Client: The site features the target's only cysteine, set in a helix. The target is an acyl carrier protein from Streptomycetaceae: MTEQQLTAYLVEFIADILDLPPGEVGTDVPLEYLGVDSATALVLVTCLSEYLRREVRPVEVFDHPSVQELAEHLAGPVSEGAGAA

My starting antibody Fv is: VH: QVQLVQSGAEVKKPGSSVKVSCKTSGGTFINSPINWVRQAPGQGPEWMGRVLPVIGKTNYAQKFQGRITITADKSTSTAYMELSSLTSEDTAIYYCARETYEYYGRSLDYWGQGTLVTVSS VL: QSVLTQPPSASGTPGQRVTISCSGSSSKVDDLGINWYQHLPGTAPKLLMSSNDKRASGVPARFSGSKSGTSASLAISGLRSEDEADYYCASFDDGSRGFVFGGGTKLTVL

Consultant: Every structure and binding effect here comes from computation rather than measurement. Numbering is sequential along each chain, and residues without a VH or VL label are the target's.

Client: The first step changes VH Thr28 to Pro and VH Tyr104 to Asp. The threonine rests on Glu50, while the tyrosine has no stable contact. Any binding penalty?

Consultant: Yes, a predicted penalty, and no reliable pose emerges. Proline may strain CDR-H1, or aspartate may suit this acidic target poorly; their effects can't be separated.

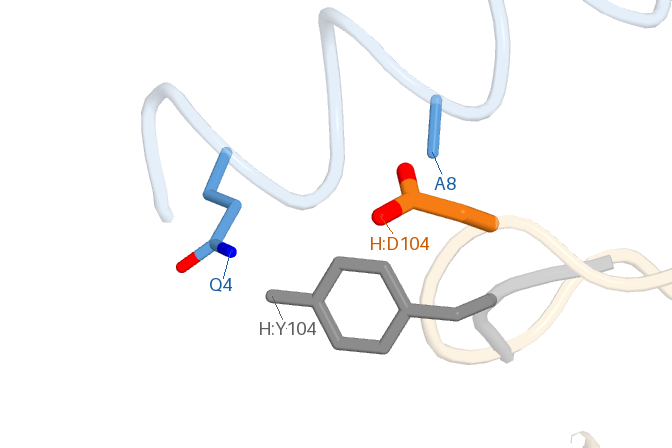
VH Tyr104 to Asp, overlaid on the earlier pose near Gln4 and Ala8, with the old side chain gray, the new one orange and target residues blue. In every panel, a dashed line is a polar contact in that particular model; the discussion ignores those that don't recur across predictions.

Client: VH Glu102 grazes Tyr51. Is VH Glu102 to Ser likely to make the antibody stickier?

Consultant: No, likely unchanged, so the parent sequence stays. Serine makes no lasting contact, and the antibody docks differently.

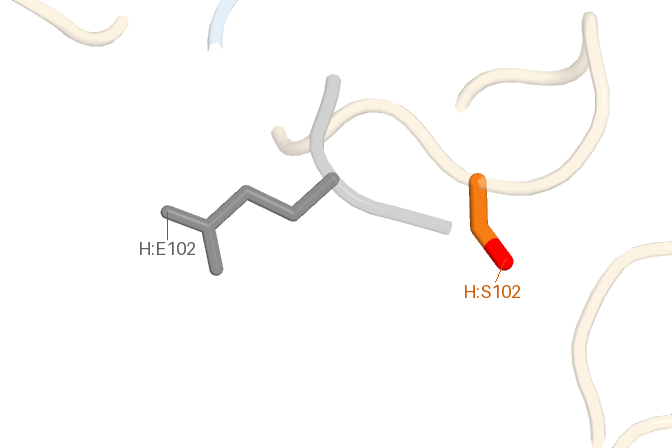
VH Glu102 to Ser, with the old binder overlaid on the new pose and no target residue close enough to draw.

Client: In CDR-H1, VH Asn31 touches Cys47 and hydrogen-bonds to its backbone. Tell me what VH Asn31 to Ser does to affinity.

Consultant: It raises predicted affinity greatly, giving a new parent sequence. Serine still touches Cys47 and hydrogen-bonds to Glu50 through both side chain and backbone. The backbones of VH Phe29 and VH Ile30 also bond to Glu50, so the smaller residue probably lets the loop settle around that carboxylate.

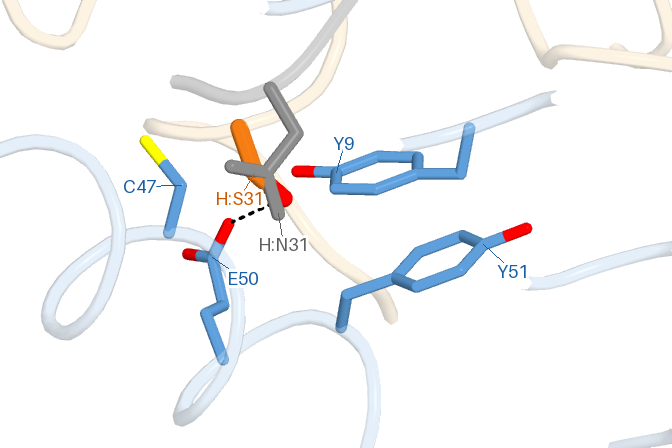
VH Asn31 to Ser beside Tyr9, Cys47, Glu50 and Tyr51.

Client: VH Arg50 forms a salt bridge with Asp16, and VH Arg106 with Glu12 and Asp16. Does changing VH Arg50 to Leu and VH Arg106 to Gln hurt binding?

Consultant: Yes, predicted binding suffers badly, with no trustworthy pose. Removing two positive charges from this acidic patch is the likely cause, though neither substitution is isolated.

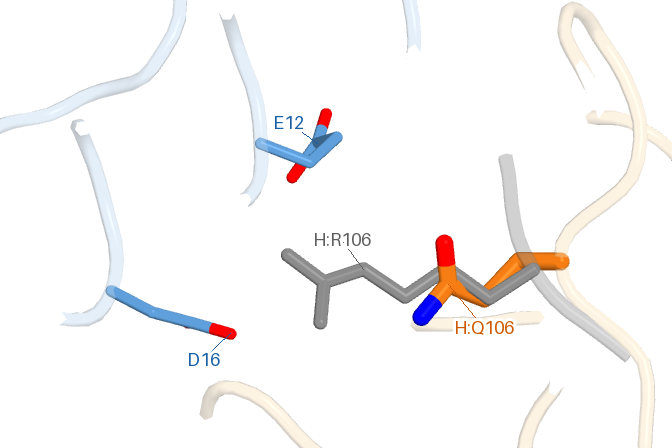
VH Arg106 to Gln, overlaid on the earlier pose near Glu12 and Asp16.

Client: VH Tyr103, in CDR-H3, touches and hydrogen-bonds to Gln4. Any penalty from VH Tyr103 to Trp?

Consultant: Yes, a computed penalty. Tryptophan lies against Gln4 and Gln5 without that bond, while the VH Tyr101 backbone gains one to Tyr51. The larger ring may fit this polar edge poorly.

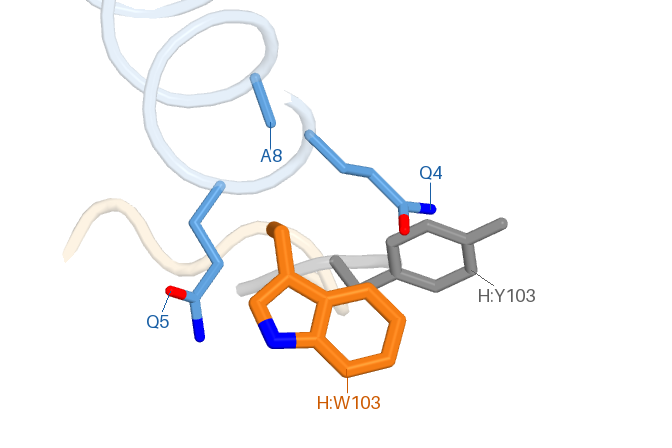
VH Tyr103 to Trp near Gln4, Gln5 and Ala8.

Client: VH Ser32 only brushes Glu50. Is VH Ser32 to Leu likely to make it stickier?

Consultant: Yes, likely stickier, and it joins the parent sequence. Leucine nestles against Tyr9 and Tyr51, and the VH Ser31 backbone gains a hydrogen bond to Tyr9. Covering those aromatic rings with a nonpolar side chain probably explains the gain.

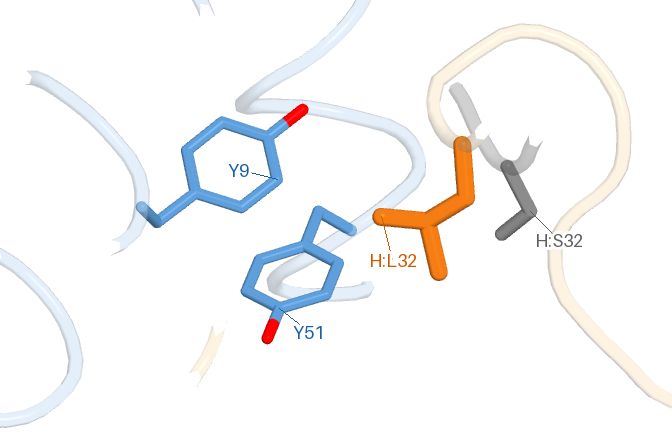
VH Ser32 to Leu beside Tyr9 and Tyr51.

Client: VH Tyr103 now hydrogen-bonds to Gln5. Tell me what VH Tyr103 to His does to affinity.

Consultant: It leaves predicted affinity about level, and isn't kept. Histidine just skims Ala8 and Glu12, while VH Thr28 reaches Tyr51. The Gln5 bond seems dispensable.

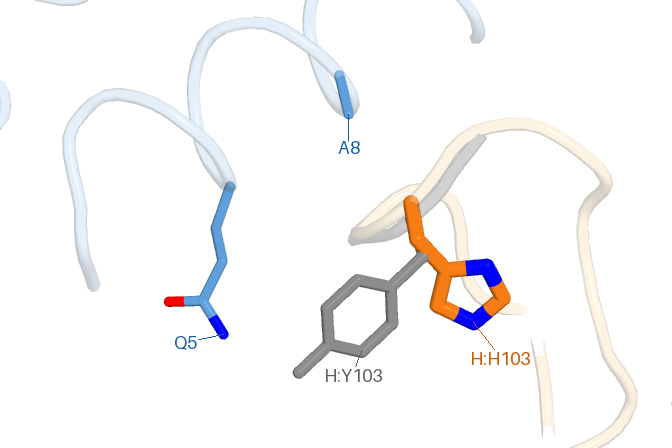
VH Tyr103 to His near Gln5 and Ala8.

Client: In CDR-H2, VH Val54 sits against Phe13, Val43 and Cys47. Does VH Val54 to Thr hurt binding?

Consultant: Yes, it hurts modelled binding severely. The antibody adopts another pose, with threonine just grazing Tyr33. The two side chains are similar in shape, so burying a hydroxyl in that hydrophobic patch is probably the problem.

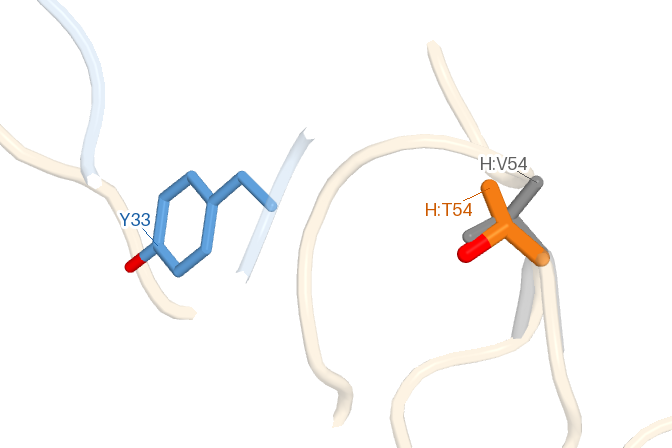
VH Val54 to Thr near Tyr33, with the old binder overlaid on the new pose.

Client: VH Thr100 lightly touches Tyr51, and VH Tyr103 bonds to Gln5. Any penalty from VH Thr100 to Glu together with VH Tyr103 to Glu?

Consultant: None; it's a predicted bonus, and both enter the parent sequence. VH Glu100 lies against Tyr51 and hydrogen-bonds to it, VH Glu103 skims Ala8, and VH Ser31 packs against Glu50. The Tyr51 bond is a plausible reason, but credit belongs to the pair.

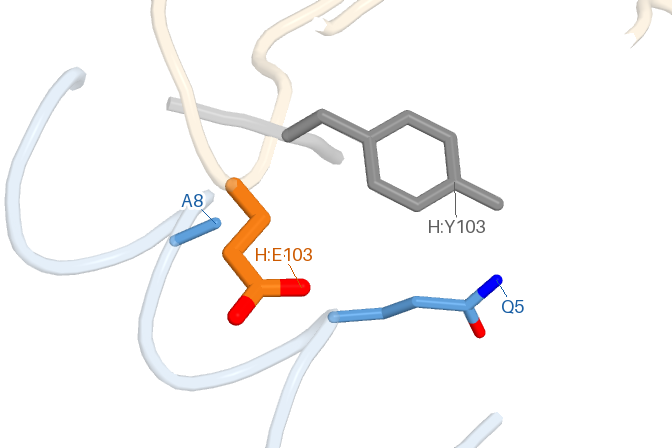
VH Tyr103 to Glu near Gln5 and Ala8.

Client: Besides its two salt bridges, VH Arg106 touches Glu12 and bonds to its backbone. Is VH Arg106 to His likely to make it stickier?

Consultant: No, likely unchanged, so arginine stays. Histidine still touches and hydrogen-bonds to Glu12. The salt bridges go, but VH Glu99 no longer crowds the like-charged Asp16, which may compensate.

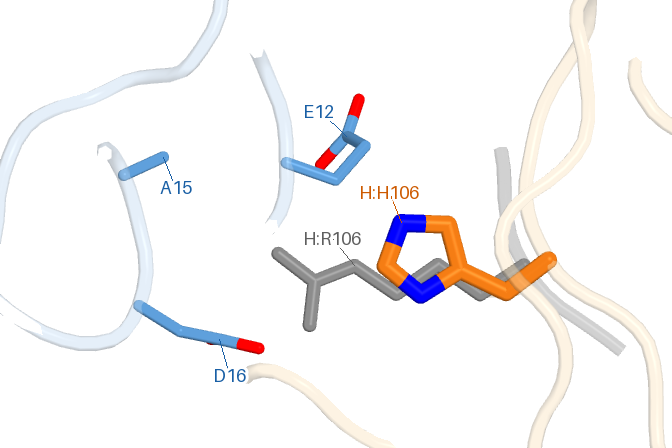
VH Arg106 to His beside Glu12, Ala15 and Asp16.

Client: VH Ser31 touches Cys47 and bonds to Tyr9 and Glu50. Tell me what reverting VH Ser31 to Asn does to affinity.

Consultant: It lowers predicted affinity sharply. The pose shifts, asparagine holds no stable contact, and VH Thr28, VH Phe29 and VH Ile30 lose interactions with Glu50. The amide appears too large for the close-fitting loop.

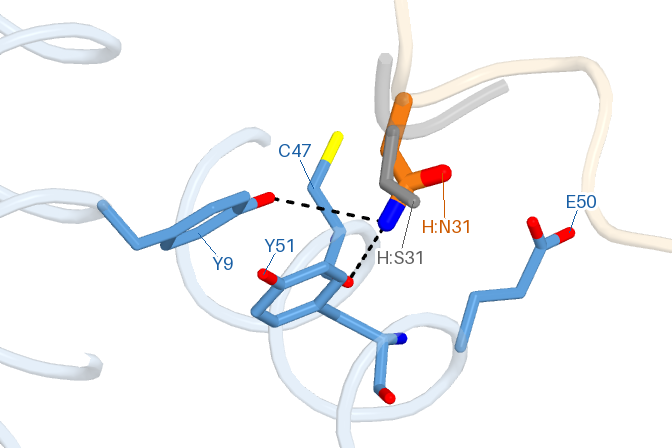
VH Ser31 to Asn near Tyr9, Cys47, Glu50 and Tyr51.

Client: The VH Phe29 backbone bonds to Glu50, and VH Leu32 covers Tyr9 and Tyr51. Does changing VH Phe29 to Ser and VH Leu32 to Ser hurt binding?

Consultant: Yes, heavily, in the prediction. VH Ser29 keeps the backbone bond and adds another to Glu50, but VH Ser32 makes no lasting contact. VH Ser31 loses its Tyr9 bond and Glu50 packing, and VH Val54 leaves Phe13. Losing leucine probably contributes, given its earlier benefit; phenylalanine may also support the loop.

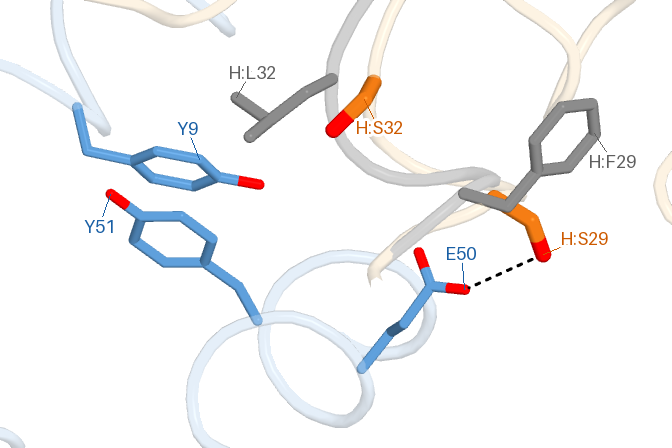
VH Phe29 to Ser and VH Leu32 to Ser near Tyr9, Glu50 and Tyr51.

Client: VH Leu52 lies against Phe13 and Ile17. Any penalty from VH Leu52 to Arg?

Consultant: Yes, an expected penalty. Arginine forms a salt bridge with Asp16 instead, and VH Val54 loses Phe13. Another charge pair apparently can't replace that hydrophobic packing.

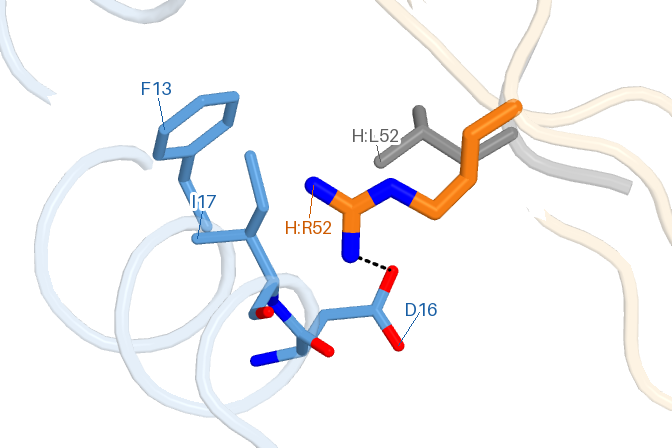
VH Leu52 to Arg beside Phe13, Asp16 and Ile17.

Client: Back at the serine contacting Tyr9, Cys47 and Glu50, is VH Ser31 to Thr likely to make it stickier?

Consultant: No, likely far less sticky. Threonine touches Cys47 and Glu50 but makes none of serine's hydrogen bonds. VH Thr28 leaves Glu50, and the two neighboring backbone bonds to it vanish. Even one extra methyl seems to crowd the loop.

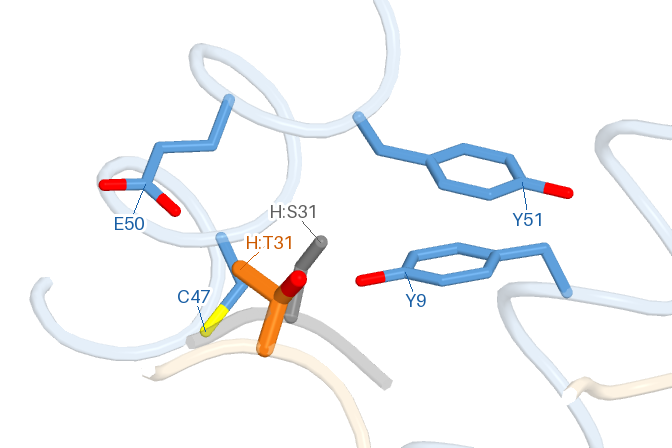
VH Ser31 to Thr near Tyr9, Cys47, Glu50 and Tyr51.

Client: VH Thr28 rests on Glu50. Tell me what VH Thr28 to Arg does to affinity.

Consultant: Computed affinity stays about the same, so threonine remains. Arginine touches Glu50 and Tyr51 and bonds to the Tyr51 backbone, but repulsion from nearby Arg53 may cancel the gain.

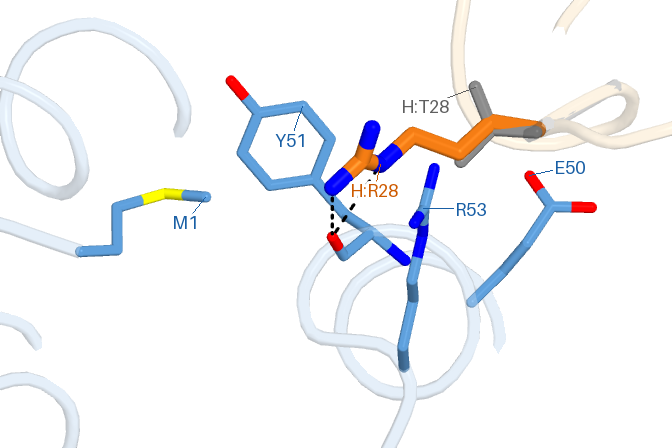
VH Thr28 to Arg near Met1, Glu50, Tyr51 and Arg53.

Client: VH Ile30 leans on Glu50 and bonds to it through the backbone. Does VH Ile30 to Gln hurt binding?

Consultant: No, predicted binding is essentially unchanged, and the parent sequence stands. The backbone bond survives, this residue and VH Thr28 stop packing against Glu50, and the VH Gly26 backbone bonds to Arg53. Backbone seems to matter more than side chain here.

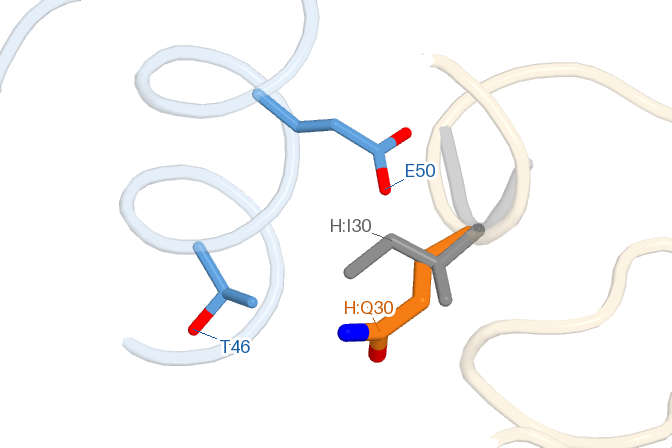
VH Ile30 to Gln near Thr46 and Glu50.

Client: Which design is best overall?

Consultant: The one carrying VH Asn31 to Ser, VH Ser32 to Leu, VH Thr100 to Glu and VH Tyr103 to Glu. It is predicted to bind far better than the start, with a confidently modelled interface: VH: QVQLVQSGAEVKKPGSSVKVSCKTSGGTFISLPINWVRQAPGQGPEWMGRVLPVIGKTNYAQKFQGRITITADKSTSTAYMELSSLTSEDTAIYYCAREEYEEYGRSLDYWGQGTLVTVSS VL: QSVLTQPPSASGTPGQRVTISCSGSSSKVDDLGINWYQHLPGTAPKLLMSSNDKRASGVPARFSGSKSGTSASLAISGLRSEDEADYYCASFDDGSRGFVFGGGTKLTVL

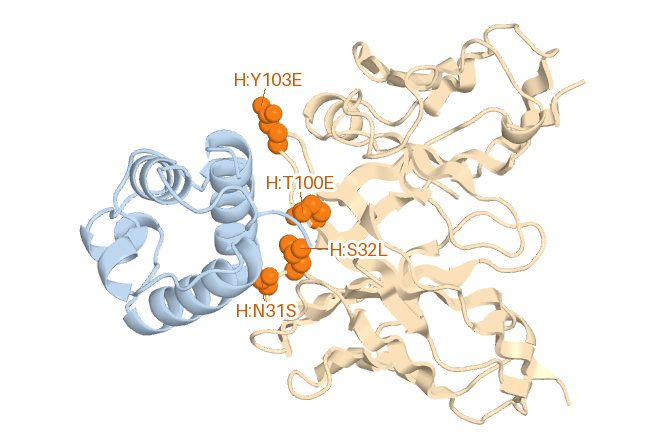
The final complex, with the target pale blue, the binder pale orange and side chains that differ from the start as orange spheres.

Client: What does this target want from a binder?

Consultant: The predictions favor serine at VH 31, where its small size seems to let CDR-H1 surround Glu50 with hydrogen bonds. They favor nonpolar side chains, VH Leu32 on Tyr9 and Tyr51, and VH Leu52 and VH Val54 on the patch formed by Phe13, Ile17, Val43 and Cys47. The glutamates at VH 100 and VH 103 are favored as a pair.

The acidic Glu12, Asp16 and Asp19 are met by VH Arg50, VH Lys57, VH Arg106 and VL Arg97, though histidine is tolerated at VH 106. The predictions argue against removing both VH arginines together, enlarging VH 31, placing tryptophan at VH 103, or putting polar side chains at VH 52 or VH 54.